# A Minibinder for a Bacterial HxlR-Type Protein

The starting design is a helical minibinder of 94 residues, set against a bacterial HTH hxlR-type domain-containing protein. Every structure and binding effect described here is predicted by computation, not measured.

Target: MKRKCLHASPCPIARALDCIGDWWTLLILRDTFKGIRRFNAIQKNLDIPRNILTTRLRMLVELGILSVAPASDGSVYREYVPTDKGRDLVPVLLALRQWGERHAGAAEASGDPPPTGLPAGVRFEGQALVY

Starting design: GDDDDDDDADALAAALGLPPTDEELERANVRNARQQLREVIDAYEAGNPAPLYWYAWYLDMLQWHIARGNTDLADELRNFRALVARVLEEARRQ

This is the structural model for those sequences.
């Protein structure tokens, strides 16, 4: 009941959570952004129940976050490919990864920060490269 | 690999009702990662730099696959780092 009251919220974060606020959904998206796009590949990588994966993938396609395509390599398996709308969630996943590495990981995990890839003095500001 | 195409094996296995092997799934995952990277590079070469705003993700993606044993992606990682470095250097001159 309470979670249903957030779907029409004036808060954009609440509206985003109505689309992607399930922990499986963000992990599925993470996998598709890494090229893990076939149903069986996602299921195996996440060890997610098949019925949940089916429901979440259908929802993501209906929301226009993923699309269904035949594999570009001629395989008979269908693949779930991020759309431009879906790719706009990459910065959210990067922020979650960074927060998780800093605050939620195992203590003995690598102490090295992930590589940024940016030369010194260059950074993102919003979605733009800042020089 | 392009000429190590296992797609016919995938089609035969699916027609026979056989599940894909872990190796088949891994090759498909790597192929998709390469295609995604190619699309980013092609967009930039066509004058659209917007996909490069997320270059840190593509570096992480390549490193993740390499860490899983897909070391033939090391050339793609090196080439992509060089592209990013050129883009950033050109921006500094302006």

The binder engages mainly through two helices. Helix 2 lies along a largely polar stretch of the target, from Gly35 to Lys44. Helix 3 places Trp57 among the target's Arg30, Phe33, Val90, Leu93 and Leu94, and gathers Met61, Trp64 and His65 around the target's Lys34. Each variant is made from the best design so far, called the incumbent, and its mutations carry forward only if it does better.

## 1. A91N

Ala91, in binder helix 4, rests against the target's Tyr131. The model says A91N leaves the interface essentially intact. Asn91 touches the same ring, suggesting that this contact accepts a small polar group as readily as a methyl.

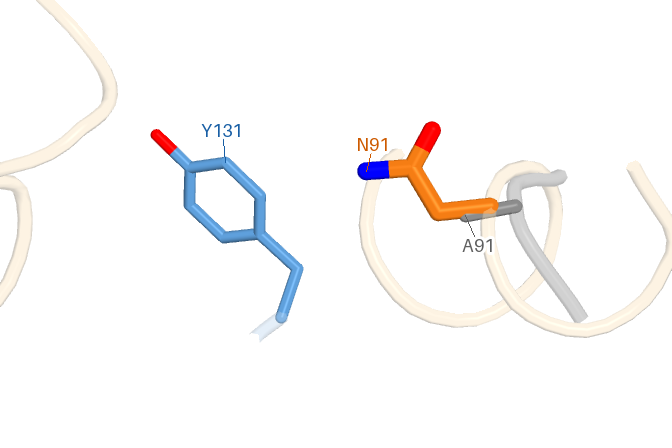
A91N beside the target's Tyr131, with the old side chain in gray, the new one in orange and the target in blue. Each close-up shows one of several predicted models, with close polar atoms joined by dashes; the text follows the consensus of the predictions, so the two can differ.

## 2. L25S

Leu25, in binder helix 2, covers the target's Asn40 and Ala41. Placed in the incumbent, L25S shifts predicted binding unfavorably. No reliable pose emerges, so the new contacts are unknown. Serine is probably too small and polar to replace leucine's packing.

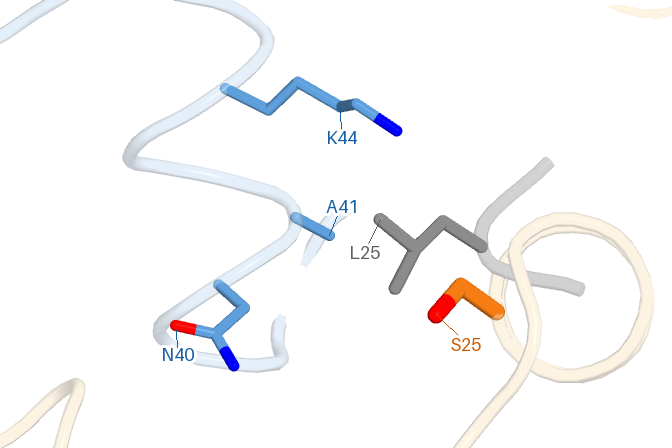
L25S with the target's Asn40, Ala41 and Lys44.

## 3. A50L

Ala50 sits in a binder loop and has no lasting contact with the target. A50L renders the binder more potent in predicted binding, and this variant becomes the incumbent. Leu50 also stays clear of the target, so its own contacts do not explain the gain. Elsewhere, the binder's Gln36 adds a hydrogen bond to the target's Gly35 backbone, while some packing is gained and some lost. The effect may be indirect.

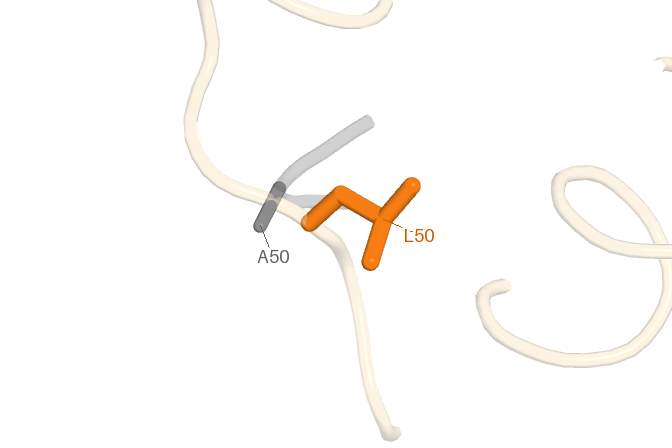
A50L, with no target residue near enough to be drawn.

## 4. N32H

Asn32, in binder helix 2, forms hydrogen bonds with the target's Glu79 and the backbone of Gly35. The takeaway for N32H is that predicted binding deteriorates sharply. The variant cannot be placed on the target with confidence. The bulkier imidazole probably fails to reproduce the amide's hydrogen-bond geometry.

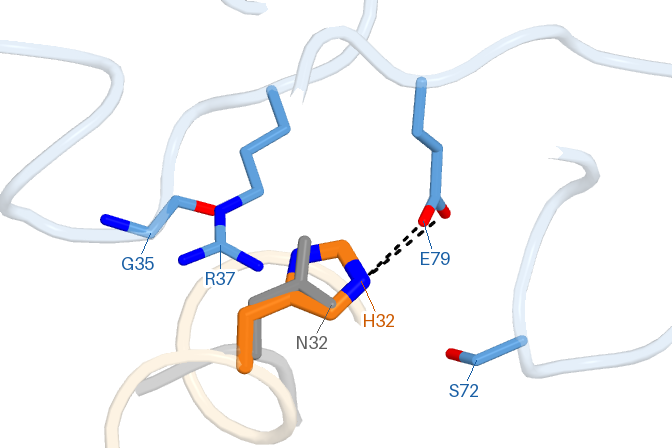
N32H among the target's Gly35, Arg37, Ser72 and Glu79.

## 5. A9P/A56L/H65Y

Ala9, in binder helix 1, has no steady partner. In helix 3, Ala56 touches the target's Leu118 and Phe124, and His65 hydrogen-bonds to the target's Lys34 backbone. The modelled interaction of A9P/A56L/H65Y gains strength over the incumbent, and all three mutations carry forward.

The pose shifts. Pro9 meets the target's Tyr77 and Arg78, Tyr65 preserves the backbone bond, and Leu56 has no steady contact. The new proline packing may help, but no single mutation can be given the credit.

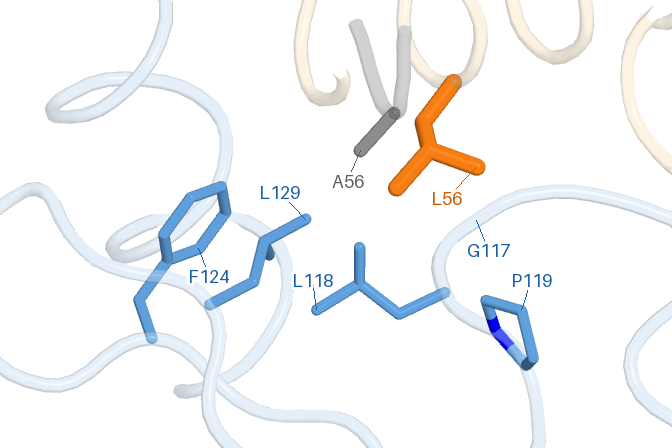
A56L with the target's Leu118, Pro119, Phe124 and Leu129.

## 6. Q63D

Gln63, in binder helix 3, leans on the target's Thr116. The model says Q63D leaves the interface about as strong as before. Asp63 loses that contact, while others appear, including a salt bridge from the binder's Glu24 to the target's Arg38. The Thr116 contact seems dispensable or easily offset.

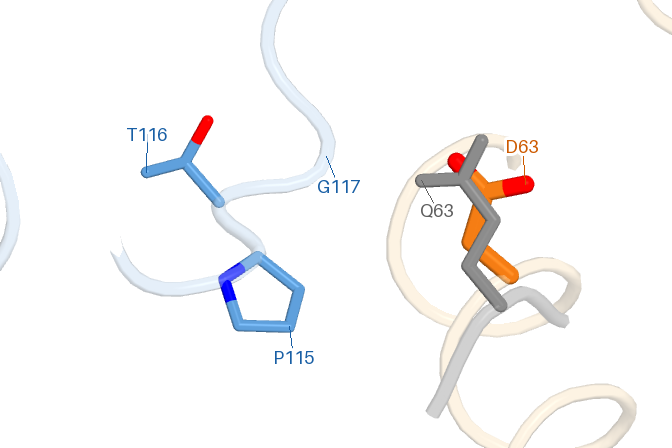
Q63D near the target's Pro115, Thr116 and Gly117.

## 7. W64I

Trp64, in binder helix 3, lies across the target's Lys34 and Ile36. Introduced into the incumbent, W64I shifts predicted binding heavily for the worse. Ile64 still reaches Lys34 and now touches the target's Pro113, but loses Ile36. The broad indole probably covers nonpolar surface that a short, branched side chain cannot.

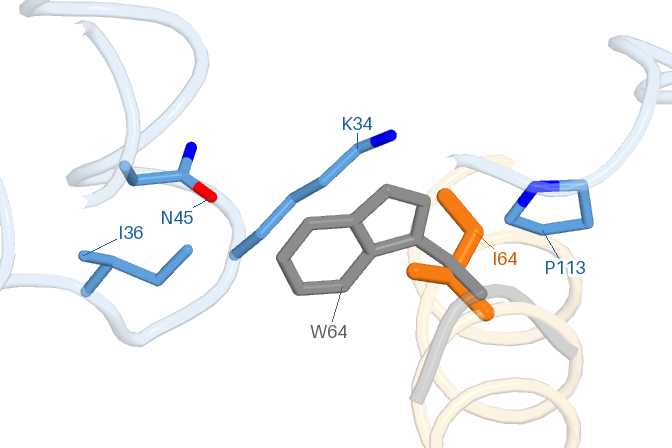
W64I with the target's Lys34, Ile36, Asn45 and Pro113.

## 8. D10H

Asp10, in binder helix 1, forms a salt bridge with the target's Arg38, touches Asn40 and Tyr77, and bonds to Asn40 through its own backbone. D10H renders the binder neither more nor less potent in predicted binding. His10 retains only the Asn40 packing. The pose shifts, however, and new contacts with the target's Gly117, Pro119 and Tyr131 may compensate.

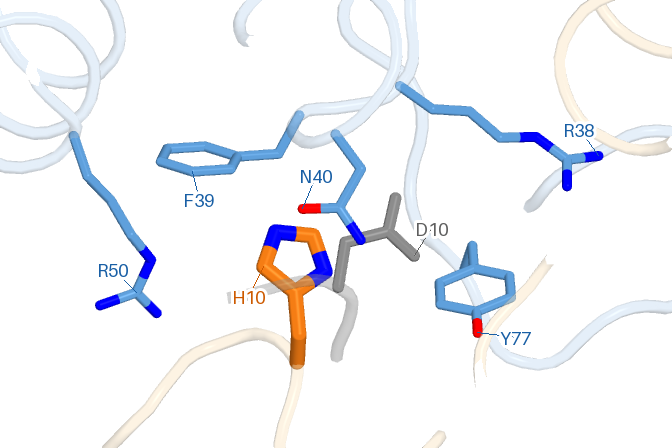
D10H with the target's Arg38, Phe39, Asn40 and Tyr77.

## 9. M61W

Met61, in binder helix 3, presses against the target's Lys34. For M61W, the prediction is that binding deteriorates. Trp61 still touches Lys34, but the binder's Gln36 loses its bond to the target's Gly35 backbone. A rigid ring may disturb a site that flexible methionine fits.

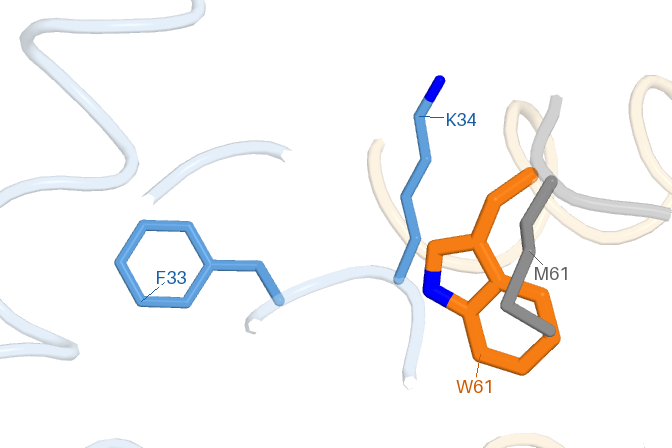
M61W beside the target's Phe33 and Lys34.

## 10. L18Y/L25Y/D60F

The binder's loop residue Leu18 has no steady partner, Leu25 covers the target's Asn40 and Ala41, and Asp60 in helix 3 forms a salt bridge with the target's Arg97. The computed interaction of L18Y/L25Y/D60F loses strength against the incumbent.

Tyr18 remains unengaged. Tyr25 adds a hydrogen bond to Asn40 and reaches the target's Lys44, while Phe60 trades the salt bridge for packing against the target's Leu94, Arg97, Gly117 and Leu118. The lost charge pair or the bulk at position 25 could be responsible, but this variant cannot separate them.

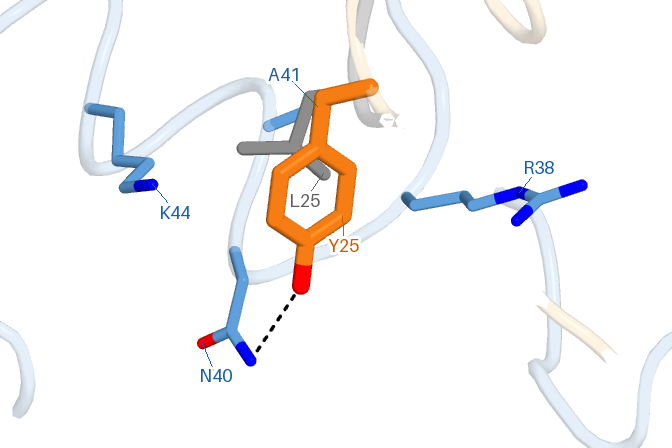
L25Y with the target's Arg38, Asn40, Ala41 and Lys44.

## 11. L25F

Here the binder's Leu25, over the target's Asn40 and Ala41, changes alone. The model says L25F weakens the interface. Phe25 keeps both contacts and adds the target's Lys44, so lost contact is not the explanation. Together with the serine result, this suggests that the site prefers a medium-sized aliphatic side chain.

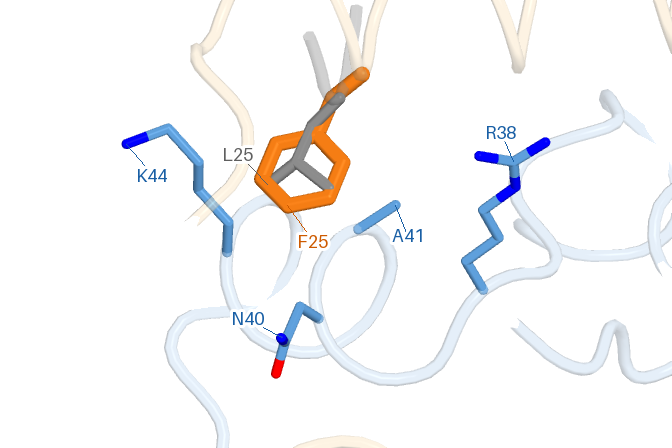
L25F with the target's Arg38, Asn40, Ala41 and Lys44.

## 12. R31N

Arg31, in binder helix 2, forms a salt bridge with the target's Asp73. Placed in the incumbent, R31N leaves predicted binding about where it was. Asn31 makes no lasting contact. The bridge, which reaches a target loop, may barely repay the cost of taking its charges out of water.

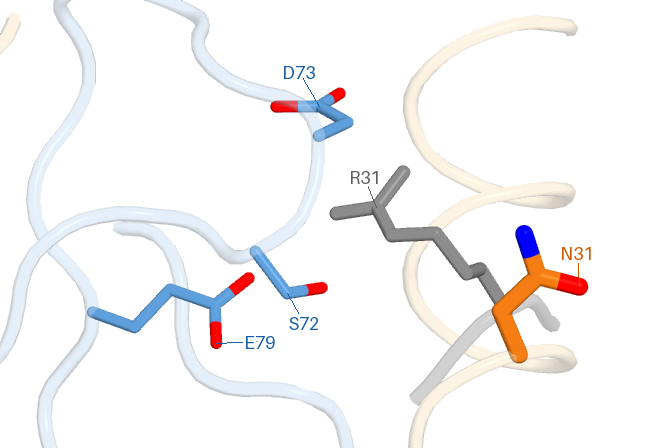
R31N near the target's Ser72, Asp73 and Glu79.

## 13. Q36M

Gln36, in binder helix 2, hydrogen-bonds to the target's Arg37 and to the backbones of Phe33 and Gly35. Q36M is predicted to render the binder more potent at binding, and it carries forward. Met36 gives up those bonds and lies against the target's Lys34 and Arg37. Covering the hydrocarbon stems of these charged residues may be worth more than hydrogen bonds that water can also supply.

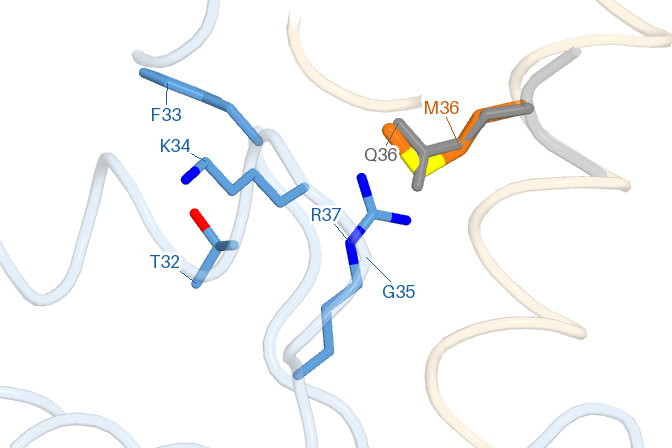
Q36M with the target's Phe33, Lys34, Gly35 and Arg37.

## 14. P9D/L52F/Y53M

The binder's Pro9 touches the target's Tyr77 and Arg78. In helix 3, Leu52 is unengaged and Tyr53 rests on the target's Val90, Pro91 and Leu94. The upshot of P9D/L52F/Y53M is that modelled binding deteriorates.

In a shifted pose, Asp9 keeps only Tyr77, Met53 keeps only Leu94, and Phe52 finds the target's Phe124. Reduced packing at positions 9 and 53 is a plausible cause, although no mutation is isolated.

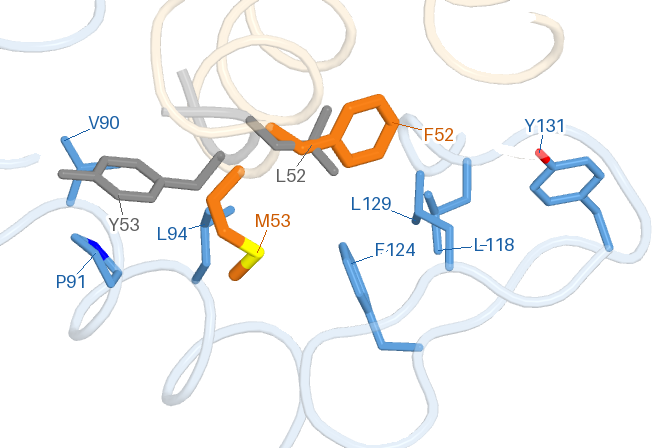
Y53M and L52F with the target's Val90, Pro91, Leu94 and Phe124.

## 15. M61W

The binder's Met61 still touches the target's Lys34, which it now shares with Met36. In this setting, the predicted interaction of M61W loses a great deal of strength against the incumbent. Trp61 keeps Lys34 and adds a hydrogen bond to the target's Phe33 backbone, so the contacts do not explain the loss. Crowding around Lys34 would be consistent with both tryptophan variants.

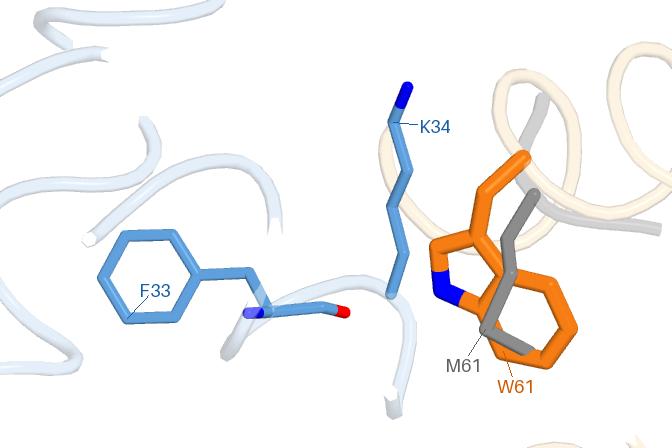
M61W with the target's Phe33 and Lys34.

## 16. L52E

Leu52, in binder helix 3, has no steady hold on the target. According to the model, L52E leaves the interface intact, with no clear gain. Glu52 and the binder's Leu88 both reach the target's Leu129, contacts that apparently add little.

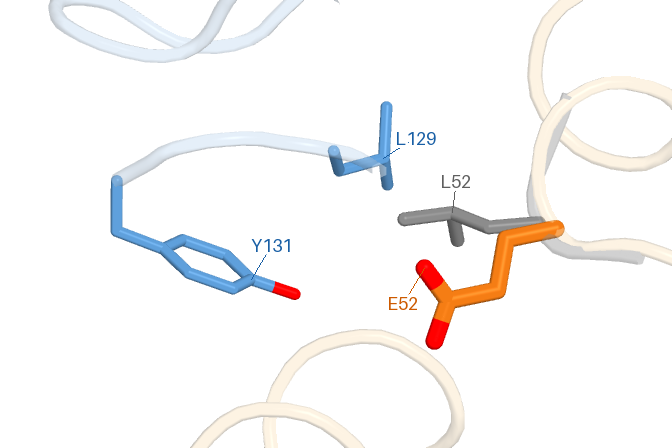
L52E near the target's Leu129 and Tyr131.

## What the target wants

The best design is variant 13, which carries A9P/Q36M/A50L/A56L/H65Y. Its predicted binding is far better than that of the starting design, and its interface is modelled with confidence.

Final design: GDDDDDDDPDALAAALGLPPTDEELERANVRNARQMLREVIDAYEAGNPLPLYWYLWYLDMLQWYIARGNTDLADELRNFRALVARVLEEARRQ

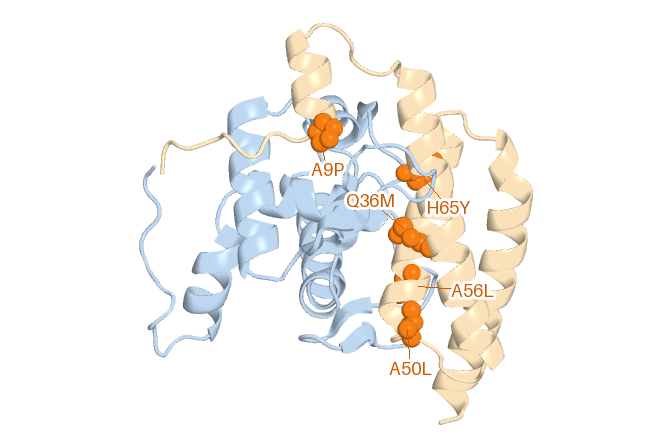
The final complex, with the target in pale blue, the binder in pale orange and the side chains that differ from the start as orange spheres.

The predictions favor a close fit around the target's Phe33 to Arg37 segment. On the binder, that means a compact amide at position 32, flexible methionines at 36 and 61, and a broad aromatic ring at 64. Nearby, leucine suits position 25. Trp57 and the Asp60 salt bridge persist from the start, though neither is tested alone. Pro9, Tyr53, Leu56 and Tyr65 are supported only by combined mutations, and Leu50 appears to help indirectly.

Binder positions 10, 31, 52, 63 and 91 tolerate the single substitutions tried, even where a salt bridge is lost. The predictions disfavor histidine at 32, isoleucine at 64, tryptophan at 61, and serine or an aromatic ring at 25. On this surface they favor side chains that fit over those that merely make more contacts.